# Shaping an antibody against the helices of Pcc1

A lone phenylalanine supplies the only aromatic ring at this site on the transcription factor Pcc1 from Mortierellaceae. It belongs to a mostly helical surface rich in methionine and valine, bordered by an acidic loop.

Target: MAAATTATTTSALSERLTLQIPFPSARLAKIAADVLDVDKDLKPEVSQRLISTQDNILTLDFQTTTLKLLRTVVNSSMEMIQMVVNTMGTFDTEAEA

Starting antibody Fv: VH: EVQLQQSGAELVKPGASVKLSCTASGFSKSLPLIHWVKQRPEQGLEWIGRILAGIGVAKYDPKFQGKATITADTSSNTAYLQLSSLTSEDTAVYYCARGFHMKYWGQGTTLTVSS VL: DIVLTQSQKFMSTSVGDRVSVTCKASQNIDLLIAWYQQKPGQSPKALIYSAFLRYSGVPDRFTGSGSGTDFTLTISNVQSEDLAEYFCQQSTADPYTFGGGTKLEIK

HC and LC mark the binder's heavy and light chains, and residues without either label belong to the target. Numbering runs sequentially along each chain. Nothing here was made or tested: structures and binding effects are all predictions. Each trial mutates the working design, the best so far, and is compared with it.

## Trial 1: LC p.Leu53Ile and LC p.Ser56Thr

LC Leu53 rests against Thr72, while LC Ser56 grazes Asp41. With both mutations, the binder is expected to bind about as tightly, so neither is kept. The isoleucine contacts Leu42 instead, and the threonine hydrogen-bonds to Asp41. These gains may be offset elsewhere, since HC Pro32 loses Val38.

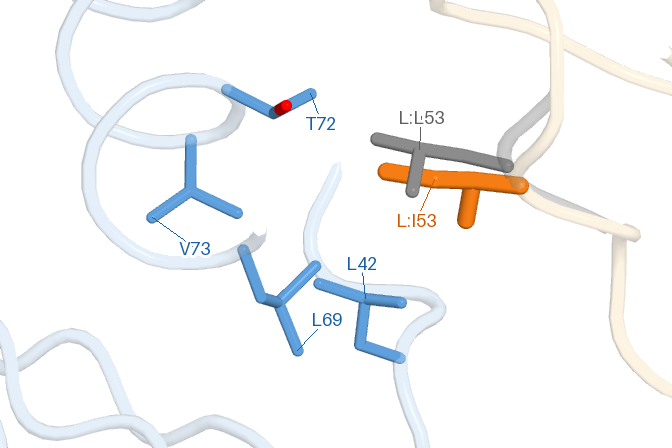
LC p.Leu53Ile beside Leu42 and Thr72, with the old side chain gray, the new one orange and target residues blue. These views use one predicted model apiece and draw its polar contacts as dashes; the description keeps to bonds found in a majority of the models.

## Trial 2: HC p.Ile55Leu

HC Ile55, in CDR-H2, sits against Ile31 and Met88. When leucine is introduced, predicted binding is essentially unchanged, and the working design stands. Leucine keeps both partners and reaches Leu28, so this hydrophobic patch seems to accept either shape.

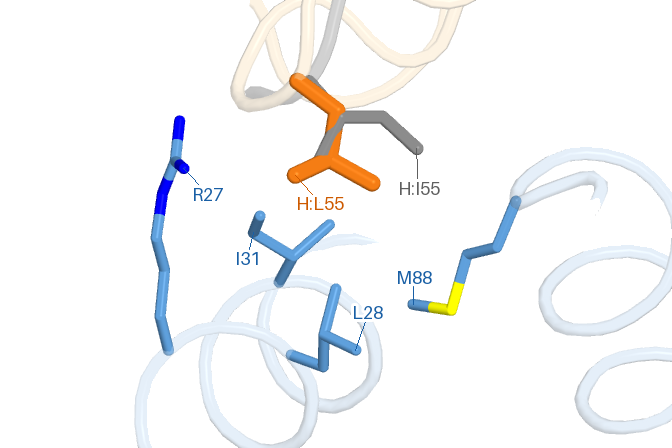
HC p.Ile55Leu among Leu28, Ile31 and Met88.

## Trial 3: HC p.Leu33Gly

HC Leu33, in CDR-H1, leans on Val35. The glycine variant is dropped, as it is predicted to bind far worse. The model cannot place it on the target with confidence, so its contacts are unknown. Glycine probably both leaves a hydrophobic gap and loosens the loop.

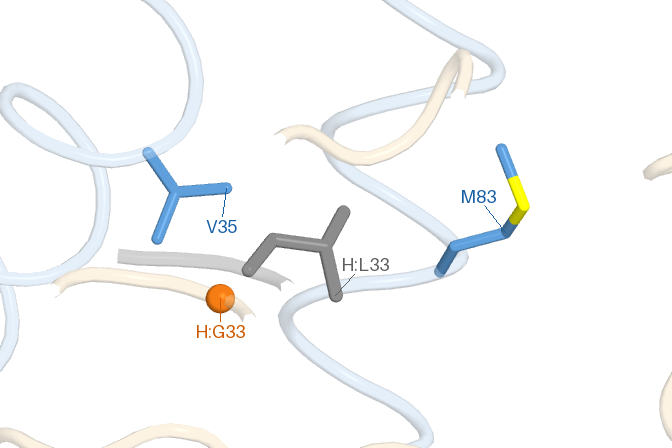
HC p.Leu33Gly near Val35 and Met83.

## Trial 4: HC p.Val57Trp and HC p.Arg98Ile

HC Val57 touches Thr87 and Phe91, and HC Arg98 lies along Val38. The variant's predicted affinity comes out behind the working design's, and it is discarded. Tryptophan keeps Phe91 but trades Thr87 for Met88, while isoleucine still meets Val38. The bulky ring or the lost charge near the acidic loop could be responsible.

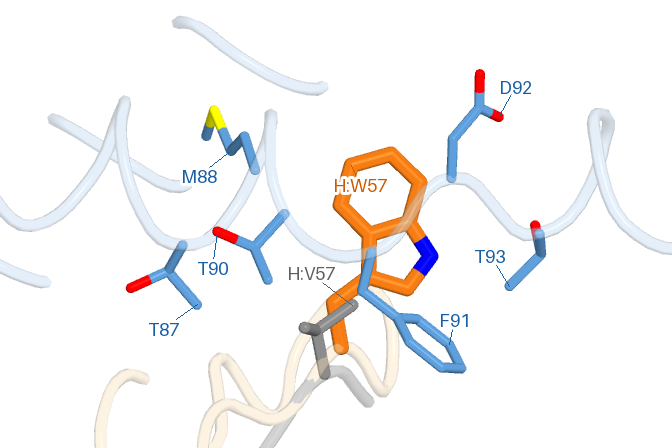
HC p.Val57Trp beside Thr87, Met88 and Phe91.

## Trial 5: HC p.Arg50Ile and LC p.Phe52Gln

HC Arg50 presses on Met83, and LC Phe52 on Thr72. With these mutations, the binder is expected to hold on about as well, and neither goes forward. Isoleucine keeps Met83, and glutamine hydrogen-bonds to Thr72. Threonine offers both a methyl and a hydroxyl, which may let it suit either kind of neighbor.

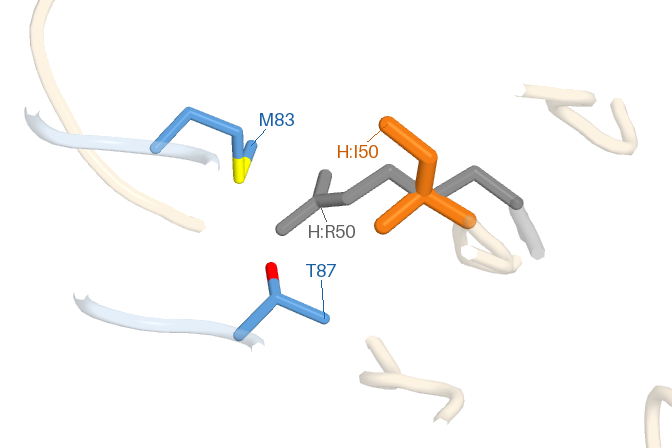
HC p.Arg50Ile near Met83 and Thr87.

## Trial 6: HC p.Leu52Ile

HC Leu52 contacts Thr87. When isoleucine takes its place, predicted binding improves, and this becomes the working design. The new side chain keeps Thr87 and adds Val35 and Val84. Isoleucine is the same size as leucine but branches closer to the backbone, which probably fits it better between the valines.

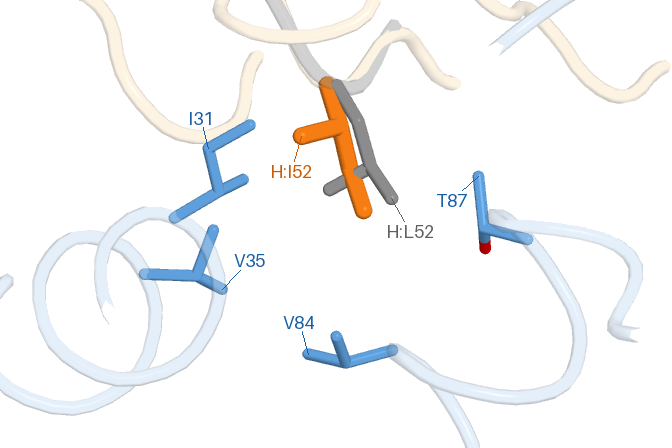
HC p.Leu52Ile among Val35, Val84 and Thr87.

## Trial 7: HC p.Lys29Arg and LC p.Leu32Glu

HC Lys29 currently forms a salt bridge with Asp34, and LC Leu32 touches Glu79. This variant brings no predicted gain or loss and is set aside. The bridge disappears, arginine lies near Lys30, and glutamate sits against Glu79. Both pairings put like charges together, so the contacts do not explain the even result.

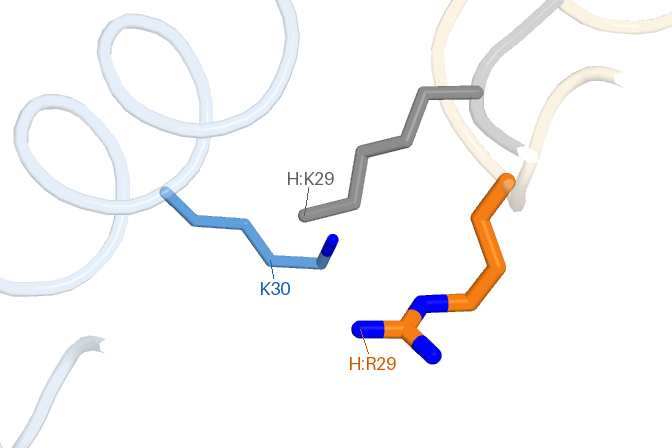
HC p.Lys29Arg near Lys30, with the old binder overlaid on the new pose.

## Trial 8: HC p.Arg98Trp and LC p.Ser50Leu

HC Arg98 rests on Val38, while LC Ser50 only brushes Thr72 and Ser76. In predicted affinity, the variant falls behind, so it is dropped. Tryptophan retains Val38, and leucine settles against Thr72 and Ser76, but LC Leu53 loses Thr72. Crowding may contribute, as may removing the arginine, a change shared with trial 4.

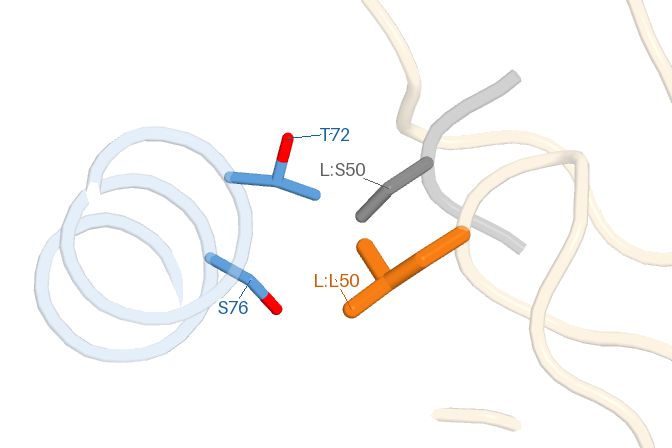
LC p.Ser50Leu beside Thr72 and Ser76.

## Trial 9: HC p.Ile55Leu and LC p.Leu32Asn

HC Ile55 meets Ile31 and Met88, and LC Leu32 meets Glu79. With this pair, the binder is expected to bind more tightly, and both mutations join the working design. Each position keeps its partners, while LC Ser91 gains a hydrogen bond to Glu79. A neutral amide plausibly suits that acidic neighbor. The HC mutation was neutral in trial 2, which hints at asparagine's role, though the background has since changed.

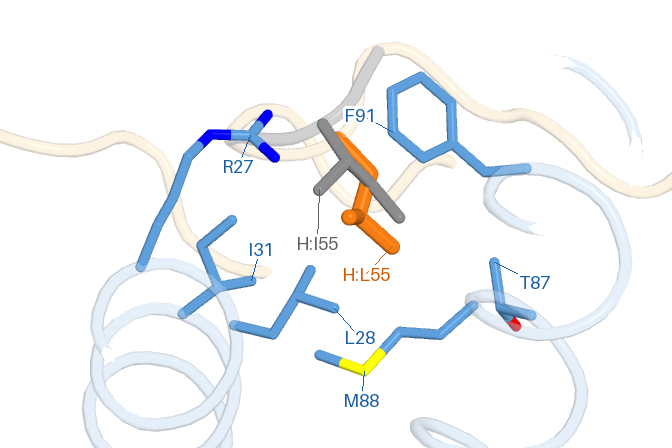
HC p.Ile55Leu with Leu28, Ile31 and Met88.

## Trial 10: HC p.Arg50Thr and HC p.Gly99Leu

HC Arg50 lies against Met83, and HC Gly99 skims Val38 and Asp39. When both are replaced, predicted binding hardly moves, so the working design stays. Threonine scarcely reaches Met83, and leucine takes up Val38 as HC Arg98 lets go of it. The changes may simply balance.

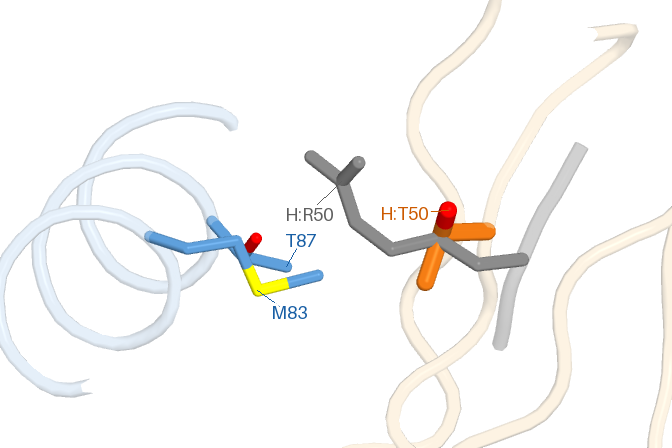
HC p.Arg50Thr near Met83 and Thr87.

## Trial 11: LC p.Tyr96Trp

LC Tyr96, in CDR-L3, makes glancing contact with Met83. The tryptophan variant is predicted neither to gain nor to lose, and is not kept. Its larger ring finds no lasting partner on the target, suggesting that this position is peripheral.

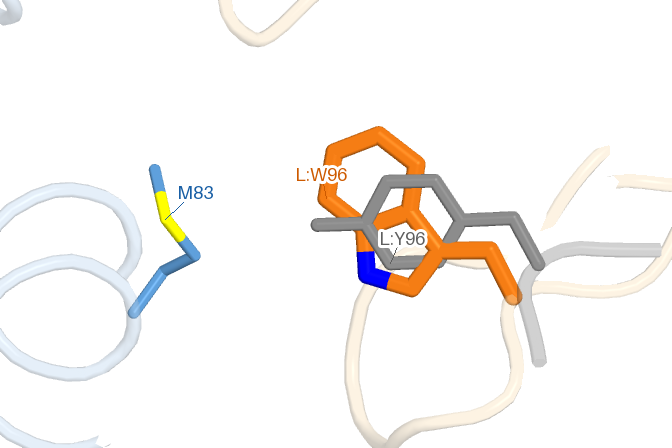
LC p.Tyr96Trp near Met83.

## Trial 12: HC p.Leu55Met and HC p.Lys103Arg

HC Leu55 nestles against Ile31 and Met88, while HC Lys103 forms a salt bridge with Asp41. The variant's computed affinity comes out even, leaving the working design in place. Methionine keeps both partners and arginine keeps the bridge, so the essential chemistry seems preserved.

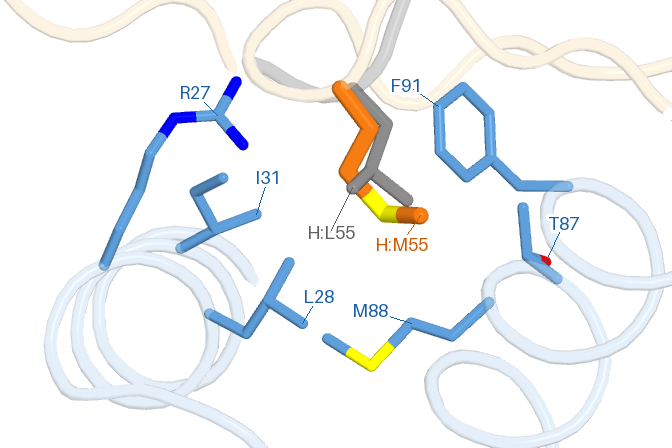
HC p.Leu55Met among Ile31, Met88 and Phe91.

## Trial 13: LC p.Leu53Phe and LC p.Tyr55Thr

LC Leu53 touches Leu42 and Thr72, and LC Tyr55 lies against Asp41. With these mutations, binding is expected to be about as tight, and neither is retained. Phenylalanine extends to Leu69 and Val73, but threonine nearly loses Asp41. LC Phe52 also leaves Lys68 and Thr72, and HC His101 loses its hydrogen bond to Ser76, perhaps cancelling any benefit.

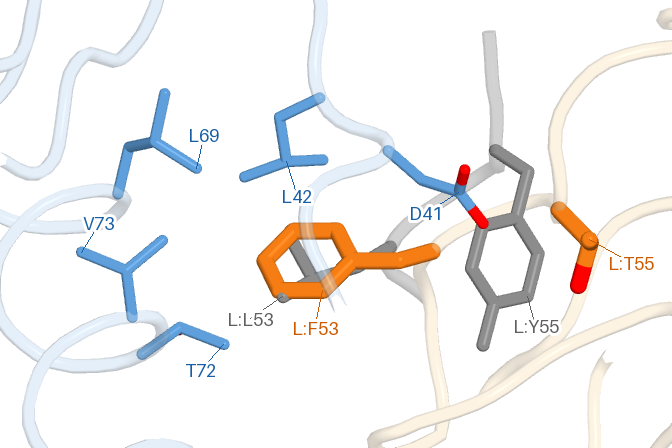
LC p.Leu53Phe and LC p.Tyr55Thr with Asp41, Leu42, Leu69, Thr72 and Val73.

## Trial 14: HC p.Ser30Ile and LC p.Ser50Gly

HC Ser30 has no consistent target contact, and LC Ser50 lightly touches Thr72 and Ser76. When the pair is introduced, modelled binding stays essentially the same, as does the working design. Isoleucine finds no steady partner, and glycine just grazes Thr72. There was probably little to lose at either position.

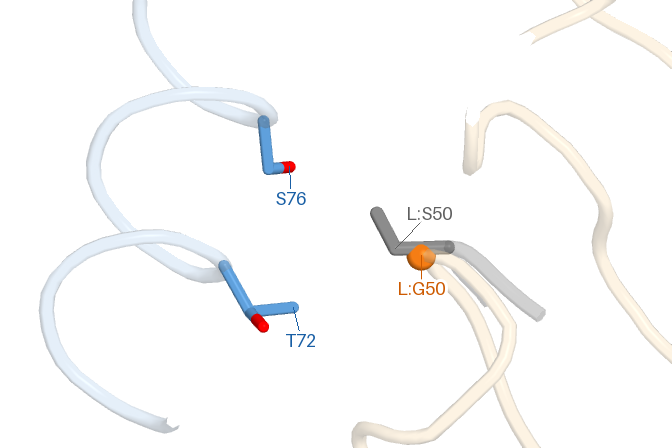
LC p.Ser50Gly beside Thr72 and Ser76.

## Trial 15: HC p.Val57Ile and LC p.Tyr55His

HC Val57 sits against Thr87 and Phe91, and LC Tyr55 against Asp41. This variant is a keeper, predicted to bind better. Isoleucine retains both partners, histidine adds a hydrogen bond to Asp41, and HC His101 gains contact with Met80, although LC Ser56 loses a backbone hydrogen bond to Asp41. Snugger packing, the new hydrogen bond or both could account for the gain.

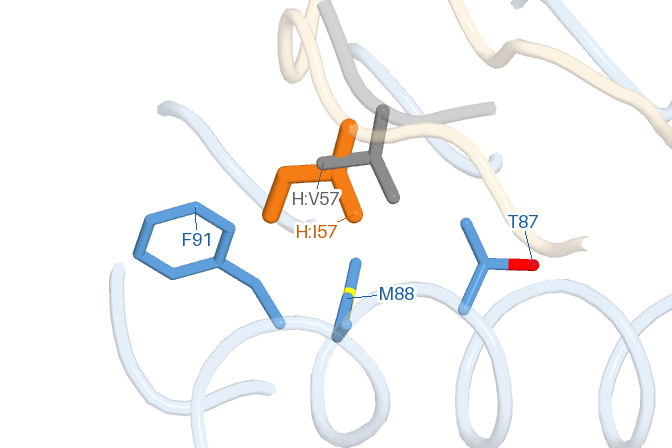
HC p.Val57Ile beside Thr87, Met88 and Phe91.

## The resulting design

The best design is the one from trial 15, carrying HC p.Leu52Ile, p.Ile55Leu and p.Val57Ile with LC p.Leu32Asn and p.Tyr55His. It is predicted to bind far better than the starting antibody, and its interface is modelled with confidence.

Final Fv: VH: EVQLQQSGAELVKPGASVKLSCTASGFSKSLPLIHWVKQRPEQGLEWIGRIIAGLGIAKYDPKFQGKATITADTSSNTAYLQLSSLTSEDTAVYYCARGFHMKYWGQGTTLTVSS VL: DIVLTQSQKFMSTSVGDRVSVTCKASQNIDLNIAWYQQKPGQSPKALIYSAFLRHSGVPDRFTGSGSGTDFTLTISNVQSEDLAEYFCQQSTADPYTFGGGTKLEIK

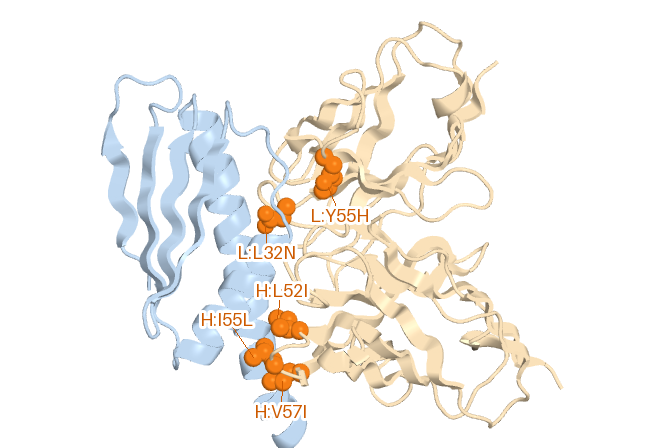
The final complex, with the target pale blue, the binder pale orange and side chains that differ from the start as orange spheres.

## What Pcc1 wants from a binder

On the hydrophobic helices, the predictions favor medium-sized aliphatic side chains: HC Leu33 against Val35 and Met83, HC Ile52 among Val35, Val84 and Thr87, and HC Ile57 by Phe91. HC position 55 accepts leucine, isoleucine or methionine against Ile31 and Met88. HC Phe100, never varied, covers Met80 and Met83.

Around the acidic residues, they favor positive charges and hydrogen-bond donors. HC Lys103 and LC His55 engage Asp41, the CDR-H3 backbone bonds to Asp39, and LC Asn32 and LC Ser91 meet Glu79.

The clearest thing to avoid is glycine at HC position 33. Hydrophobic replacements for HC Arg98, tryptophan at HC position 57 and leucine at LC position 50 also warrant caution, though each appeared only within a pair predicted to weaken binding. Added bulk alone shows no predicted benefit here, and the favored designs come from modest changes in shape and polarity.